The target is the protein component of ribonuclease P from Thermicanus, part of the enzyme that trims the 5′ leader from precursor tRNA.

Target sequence: MRIHRLKKSKDFSLTLKRGRSIADSSLVIYYKKNEESIPFRVGFSVGKKVGKAVERNYYKRILREMMRKYSLRIKNGYDLVIIARVGVREKGYQEIENSLLKLLKKASLLKGDFMV

Starting binder, a 93-residue minibinder: DDVMDYLREAVIDALFALAGGDENAVPEFTLIEATDEDLRAEPADGTNKIAMTANDGRRYVLSVPKSISASRLRDAIREAAASDKNLTVAFIN

Backbone model:
């Protein structure tokens, strides 16, 4: 399943500049409504305190894989940026995945019949 | 870039501190690099607005629900930033 990336720095930056945010100990999600984003577009970032480039690339990759896995369950018409916080270092893959789903649900970004 | 990342972390830590560590009580917020227009704008209904400068020379606007005390949030941000050698924050009136 393929996801649509926020590749251009303007669109990524605009989501951070004008989007709403929700966070837990491991992740931040920025999101902004954009009716033209069908399917949704998503960008990824990892905080510098998380680690060096290799570690940060690992977290970026697993978040991308998780968003790909759930892509059909996420509402369209949004631009999203998923940011890993230093707390990801205290969580395993499944705990990070659960955190992602919980935040998506709390932000009302999951389609109406998805489970928590 | 790096300074905005450090500021974001301090803001989230501050919001957690005000929520007593309860992740479910941390509200949605906006944190943006501010233009002059953003600084002049009235807060949206139901929100408190906090304007700041950071050690990168840039200006930022944080918006939170009015249920979050701006005064207490400024104090919590100040505390969180004090423990981060990479971040200095000053509040704008």
């Amino acid at each position: 399943m393929r996801i649509h990336r926020l590749k251009k720095s303007k669109d990524f930056s605009l989501t951070l500049k004008r989007g709403r945010s929700i966070a837990d100990s491991s992740l931040v999600i920025y999101y902004k409504k954009n009716e033209e984003s069908i399917p949704f577009r998503v960008g990824f970032s990892v905080g510098k305190k998380v680690g060096k480039a290799v570690e940060r690339n690992y977290y970026k990759r697993i978040l991308r894989e998780m968003m790909r896995k759930y892509s059909l369950r996420i509402k369209n018409g949004y631009d999203l940026v998923i940011i890993a916080r230093v707390g990801v270092r205290e969580k395993g893959y499944q705990e990070i995945e659960n955190s992602l789903l919980k935040l998506l649900k709390k932000a009302s970004l999951l389609k109406g019949d998805f489970m928590v | 870039d790096d300074v905005m990342d450090y500021l974001r972390e301090a803001v989230i830590d501050a919001l957690f501190a005000l929520a007593g560590g309860d992740e479910n009580a941390v509200p949605e917020f906006t944190l943006i690099e501010a233009t002059d227009e953003d600084l002049r704008a009235e807060p949206a209904d139901g929100t408190n607005k906090i304007a700041m400068t950071a050690n990168d020379g840039r200006r930022y606007v944080l918006s939170v629900p009015k249920s979050i005390s701006a005064s207490r949030l400024r104090d919590a941000i100040r505390e969180a930033a004090a423990s981060d050698k990479n971040l200095t924050v000053a509040f704008i009136n």

The site centers on the target strand running from Arg20 to Ala23, with Val28 and Tyr30 beside it. Around these lie helical residues Leu16 to Arg18, loop residues Asp24, Ser25 and Arg85, and a helix bearing Lys102, Leu103 and Lys106. All structures and outcomes here are predictions, with no measured affinity behind them. Each mutant is made from, and compared with, the working design, meaning the best one so far.

With I12Y, the modelled interface deteriorates sharply. Ile12, on the binder's first helix, rests against target Ala23, Val28 and Arg85. The tyrosine mutant cannot be placed reliably on the target, so its contacts are unknown, but the ring may be too large for this spot.

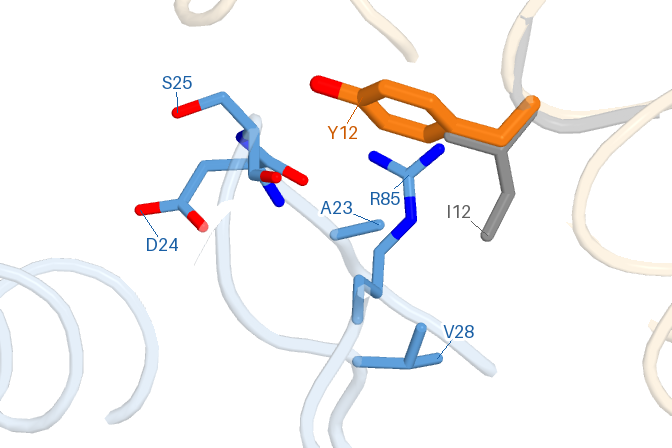
I12Y, overlaid on the earlier design's pose, near target Ala23, Val28 and Arg85, with the old side chain gray, the new one orange and target residues blue. The close-ups each come from a single predicted structure, whose polar contacts are dashed; the text follows the consensus of the predictions, so the two can differ.

F16P makes the modelled interface much worse. Binder Phe16, a turn further along that helix, lies against target Asp24 and Ser25. Again no trustworthy complex emerges. Proline lacks the amide hydrogen needed for helical hydrogen bonding and probably distorts the helix.

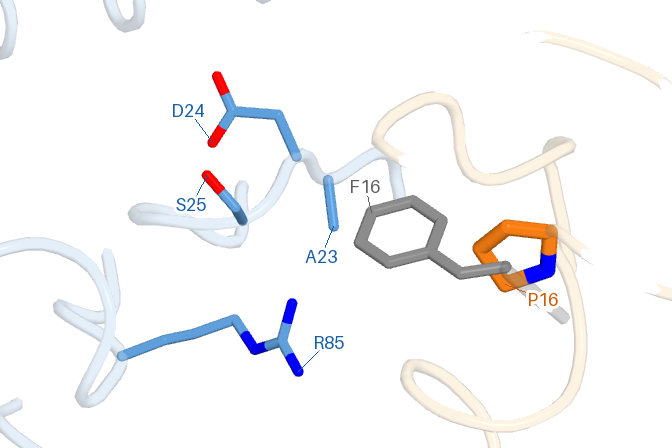
F16P with target Ala23, Asp24, Ser25 and Arg85.

F16L improves the modelled interface. Leucine only grazes target Asp24, Ser25 and Arg85. Elsewhere, binder Val26 gains a backbone hydrogen bond to target Lys106, while binder Asp2 stops packing against target Lys48. A smaller side chain that still suits a helix may let the binder settle more easily against this polar loop. F16L joins the working design.

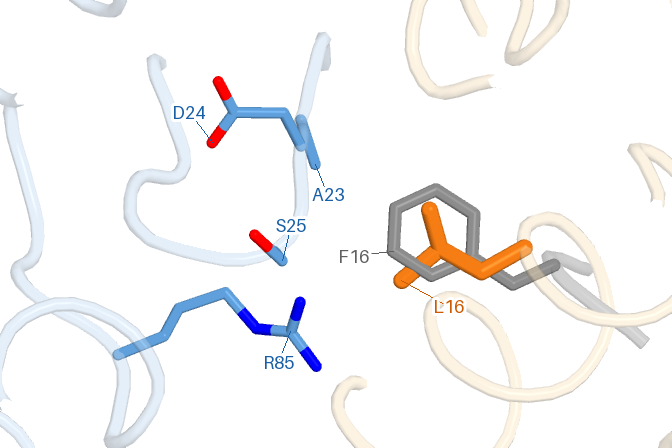
F16L with target Ala23, Asp24, Ser25 and Arg85.

The double mutant P27F/I50V brings a large improvement in the modelled interface. Pro27, on the binder's first strand, merely brushes target Ser21, whereas Phe27 makes a backbone-to-backbone hydrogen bond with target Ala23. Position 50, on the second strand, has no lasting target contact with either side chain.

Binder Leu16 now sits against target Ser25, binder Val26 against target Ile22, and the backbone of binder Asn24 bonds to target Lys102. Binder Glu23 loses a hydrogen bond to Ser25 but also leaves the like-charged Asp24. Replacing proline frees a backbone amide for strand pairing, a plausible source of the gain, though neither mutation is tested alone. Both are carried forward.

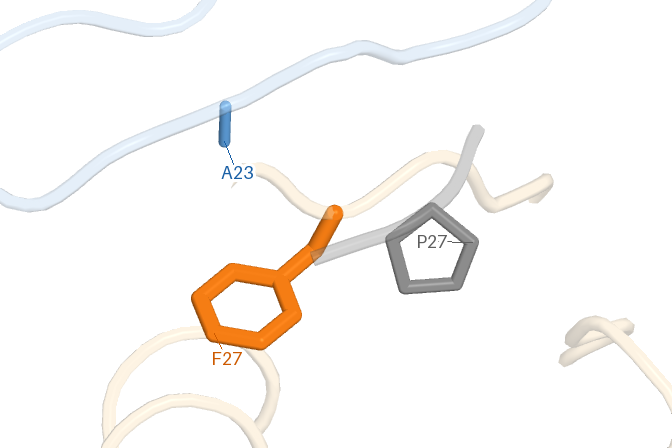
P27F with target Ala23.

On R8W, the modelled interface deteriorates. Arg8, in the binder's first helix, lies along target Leu16 and Tyr30, hydrogen bonding to the backbone of the former and to the latter. Tryptophan instead contacts target Val28, Ile83 and Arg85, and binder Met4 loses touch with target Lys17. The new packing apparently does not repay the loss of arginine's hydrogen bonds.

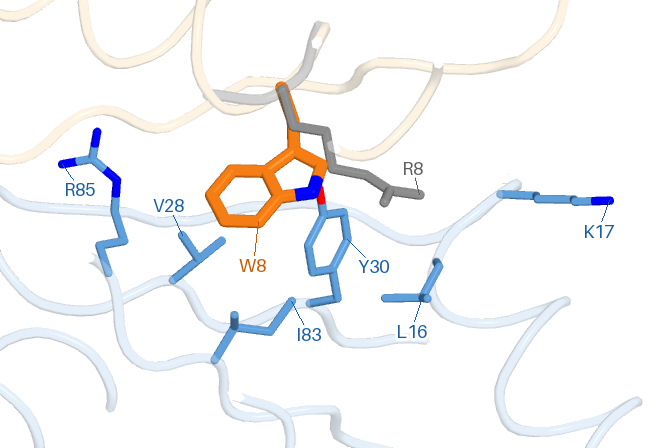
R8W with target Leu16, Val28, Tyr30, Ile83 and Arg85.

S63R leaves the modelled interface essentially unchanged. Neither serine nor arginine at this position on the binder's third strand engages the target consistently, and Ser63 stays.

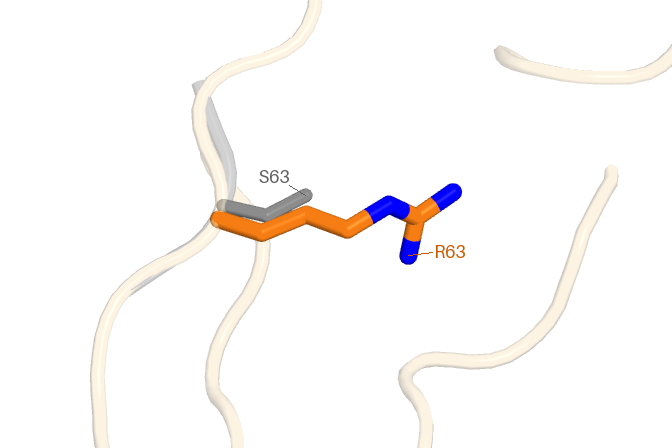
S63R, with no target residue near enough to draw.

The modelled interface holds level with F27M. Methionine keeps the backbone hydrogen bond to target Ala23 and adds side-chain contact with Ala23 and Asp24, while binder Val26 reaches target Lys106. Since the extra packing brings no clear benefit, the backbone bond seems to be what counts here. The working design keeps Phe27.

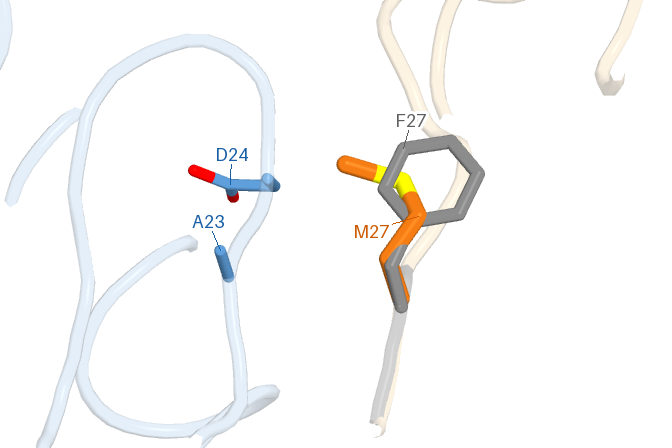
F27M with target Ala23 and Asp24.

E9L/D13E causes a steep deterioration of the modelled interface. Glu9 and Asp13, a turn apart on the binder's first helix, each form a salt bridge with target Arg85, and neither replacement stays in contact with the target. Leucine has no charge, and the longer glutamate keeps the charge but not the bridge. Leaving Arg85 without an acidic partner is the likely cost, although the two mutations cannot be separated here.

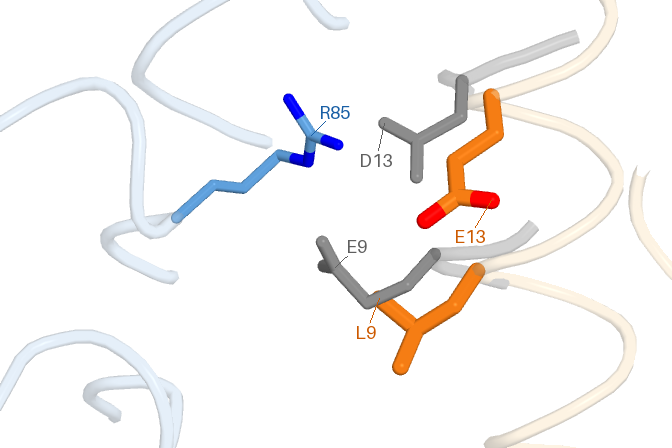
E9L/D13E with target Arg85.

Under I32E/E33D, the modelled interface gets worse. On the binder's first strand, Ile32 leans against target Arg18, and Glu33 makes a backbone hydrogen bond to it. Glu32 forms a salt bridge with Arg18, but Asp33 only skims target Lys17 and Arg18. Binder Asp38 loses its own bridge to Arg18, while binder Thr30 gains contact with target Arg20. The pair seems to trade one salt bridge for another while giving up nonpolar contact and a hydrogen bond.

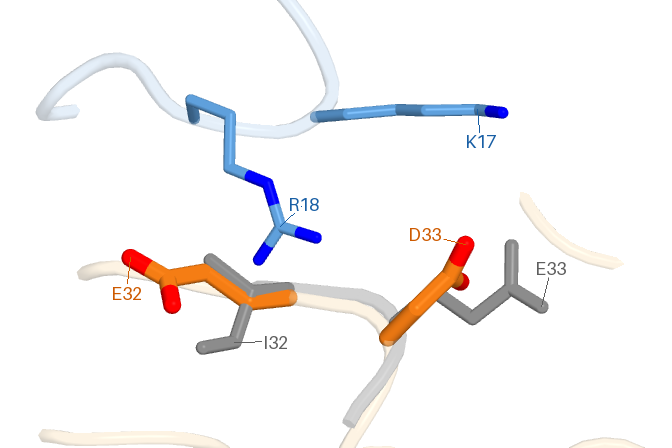
I32E/E33D with target Lys17 and Arg18.

I12Y, now on the updated working design, makes the modelled interface deteriorate severely. Tyrosine keeps target Ala23 and Arg85 but leaves Val28 for Asp24 and Ser25, hydrogen bonding to the Ser25 backbone. Binder Leu16 loses Ser25, and binder Asn24 loses its bond to target Lys102. Gains by binder Phe29 at target Ser21 and binder Ile32 at target Lys17 do not compensate. The ring appears to crowd its neighbors.

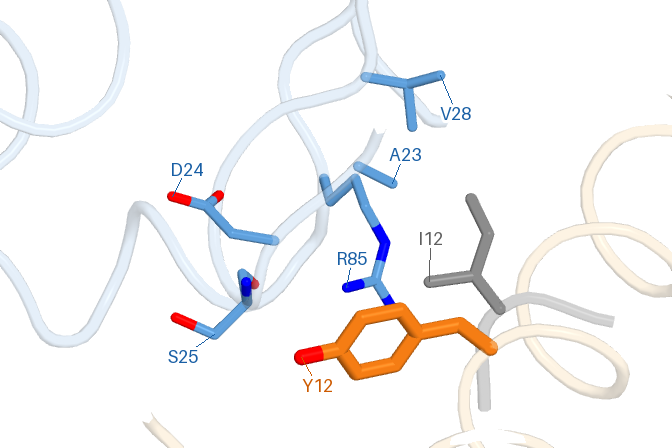
I12Y with target Ala23, Asp24, Ser25, Val28 and Arg85.

With F29Q, the modelled interface is far poorer. Phe29, in the binder's first strand, pairs with the backbone of target Ser21 and lies against that residue. Glutamine keeps both interactions and adds hydrogen bonds to Ser21, and binder Glu28 gains one to target Tyr31. However, binder Ile32 and Asp38 let go of target Arg18, and binder Asn24 of target Lys102. The aromatic ring may steady the strand in a way that a flexible polar side chain cannot.

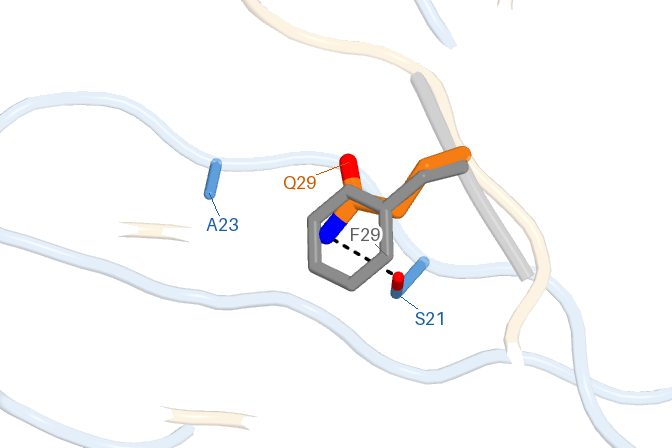
F29Q with target Ser21 and Ala23.

D13S makes no real difference to the modelled interface. Serine gives up the salt bridge with target Arg85 and is left with only a glancing contact. That bridge thus looks dispensable while binder Glu9 is present, which hints that Glu9 is the more important loss in E9L/D13E. Asp13 is retained.

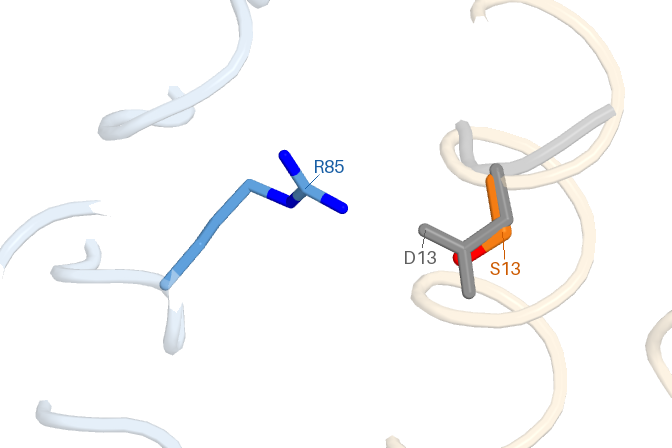
D13S with target Arg85.

The modelled interface is about the same with V26F. Val26, in the loop before the binder's first strand, nestles against target Ile22, Lys102 and Leu103. Phenylalanine keeps Ile22 and exchanges the others for Lys106. Either hydrophobic side chain seems adequate here, and valine remains.

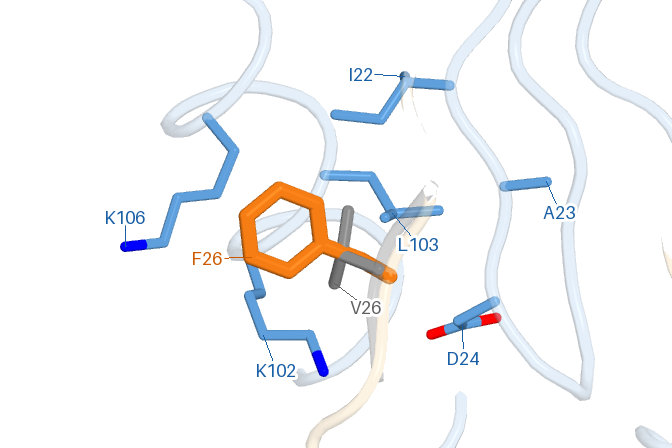
V26F with target Ile22, Lys102, Leu103 and Lys106.

F29Y yields an improved modelled interface. Tyrosine makes the same backbone pairing and side-chain contact with target Ser21 as phenylalanine, so the contacts do not explain the gain. The result does fit a preference for an aromatic ring, and Tyr29 enters the working design.

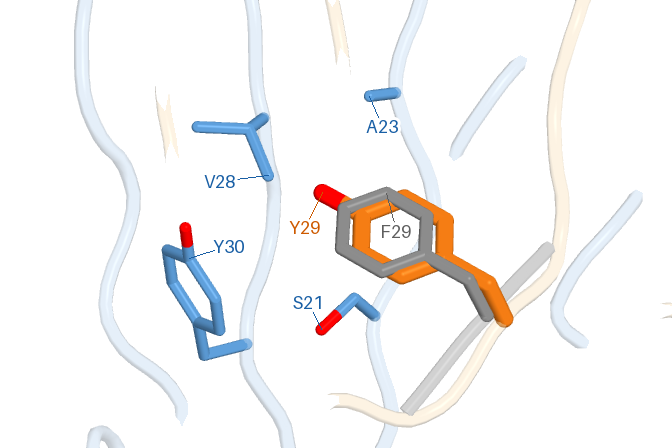
F29Y with target Ser21, Ala23, Val28 and Tyr30.

For Y29S/L31M, the modelled interface deteriorates markedly. Binder Ser29 keeps the backbone pairing with target Ser21 and adds hydrogen bonds, but no longer packs against it. Further along the strand, Leu31 lightly touches target Leu16, Lys17 and Ser21, and methionine grazes only Lys17. Losing the ring is a likely cause, given F29Q, but L31M may contribute.

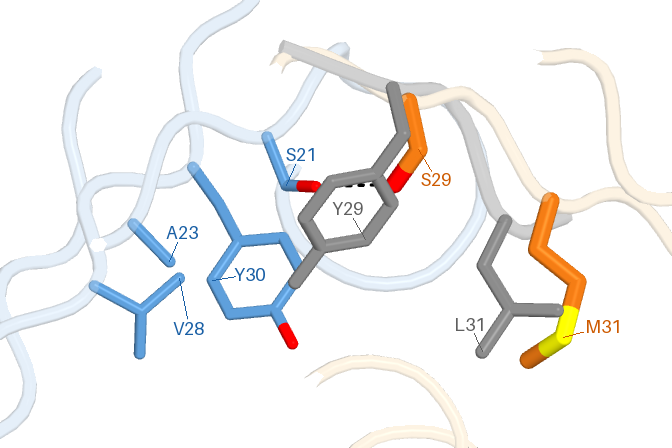
Y29S/L31M with target Ser21, Ala23, Val28 and Tyr30.

I12Y/Y29M leaves the modelled interface much worse. This time binder Tyr12 retains target Ala23, Val28 and Arg85 and hydrogen bonds to Ser21. Binder Met29 keeps its backbone pairing with Ser21 but loses the side-chain packing. Binder Arg8 gains a hydrogen bond to target Tyr30, yet binder Leu16 and Asn24 again lose target Ser25 and Lys102. I12Y is damaging by itself on earlier designs, so the effect of Met29 remains uncertain.

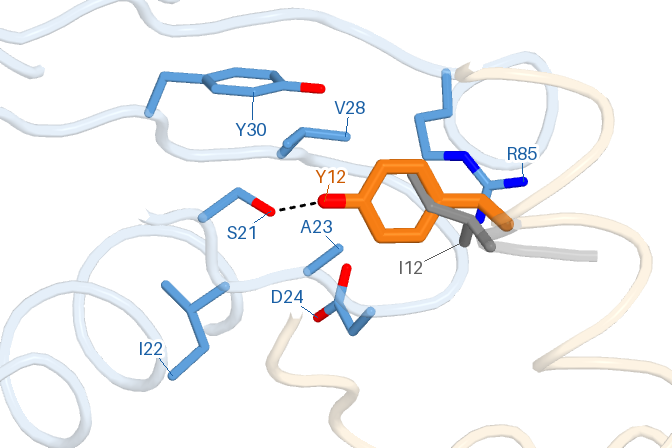
I12Y with target Ser21, Ala23, Val28 and Arg85.

D38E has little effect on the modelled interface. Both aspartate and glutamate, on the binder's second helix, form a salt bridge with target Arg18, so side-chain length appears to matter little. Asp38 stays.

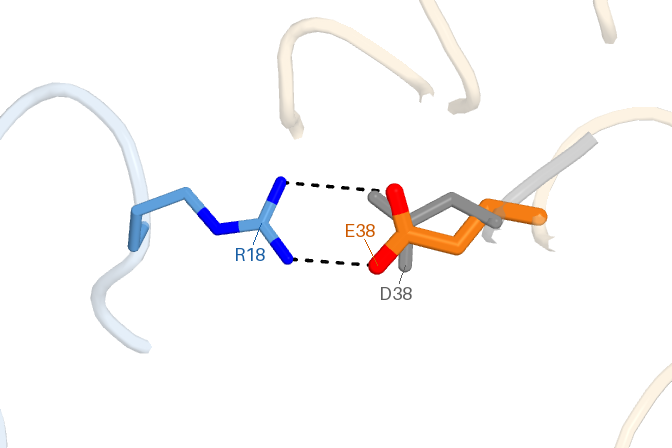
D38E with target Arg18.

The best design overall is F16L/P27F/F29Y/I50V. Its interface is confidently modelled and is predicted to be far better than that of the starting binder.

Final sequence: DDVMDYLREAVIDALLALAGGDENAVFEYTLIEATDEDLRAEPADGTNKVAMTANDGRRYVLSVPKSISASRLRDAIREAAASDKNLTVAFIN

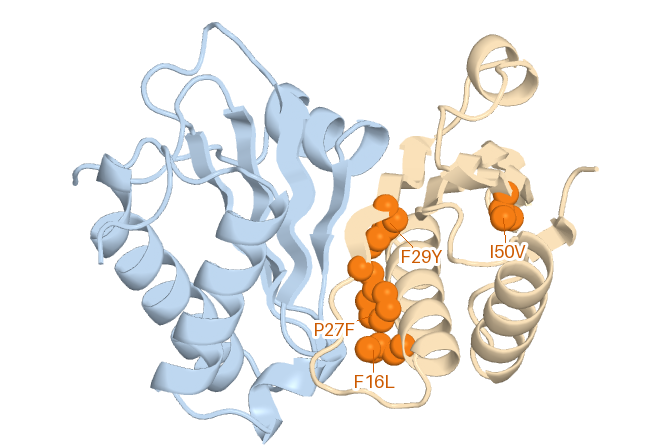
The final complex, with the target pale blue, the binder pale orange and the side chains that differ from the start as orange spheres.

Against this target, the predictions favor a binder strand that pairs with the backbone of target Ser21 and Ala23, with a helix packed alongside. On the strand, position 27 needs a free backbone amide, which phenylalanine and methionine supply about equally well, and position 29 prefers an aromatic ring, tyrosine over phenylalanine. On the helix, the preferred residues are Arg8 toward target Leu16 and Tyr30, a compact hydrophobe such as Ile12 over target Ala23 and Val28, and leucine at 16 beside target Ser25. Target Arg85 appears to need an acidic partner, most likely binder Glu9. At the edges, the models support a hydrophobe at 26 against target Ile22, and Ile32, Glu33 and an acid at 38 around target Arg18.

The predictions disfavor tryptophan at 8, tyrosine at 12, proline at 16 and probably at 27, and stripping the salt bridges from Arg85. They also argue against giving up the ring at 29 for a polar side chain, even one that adds hydrogen bonds.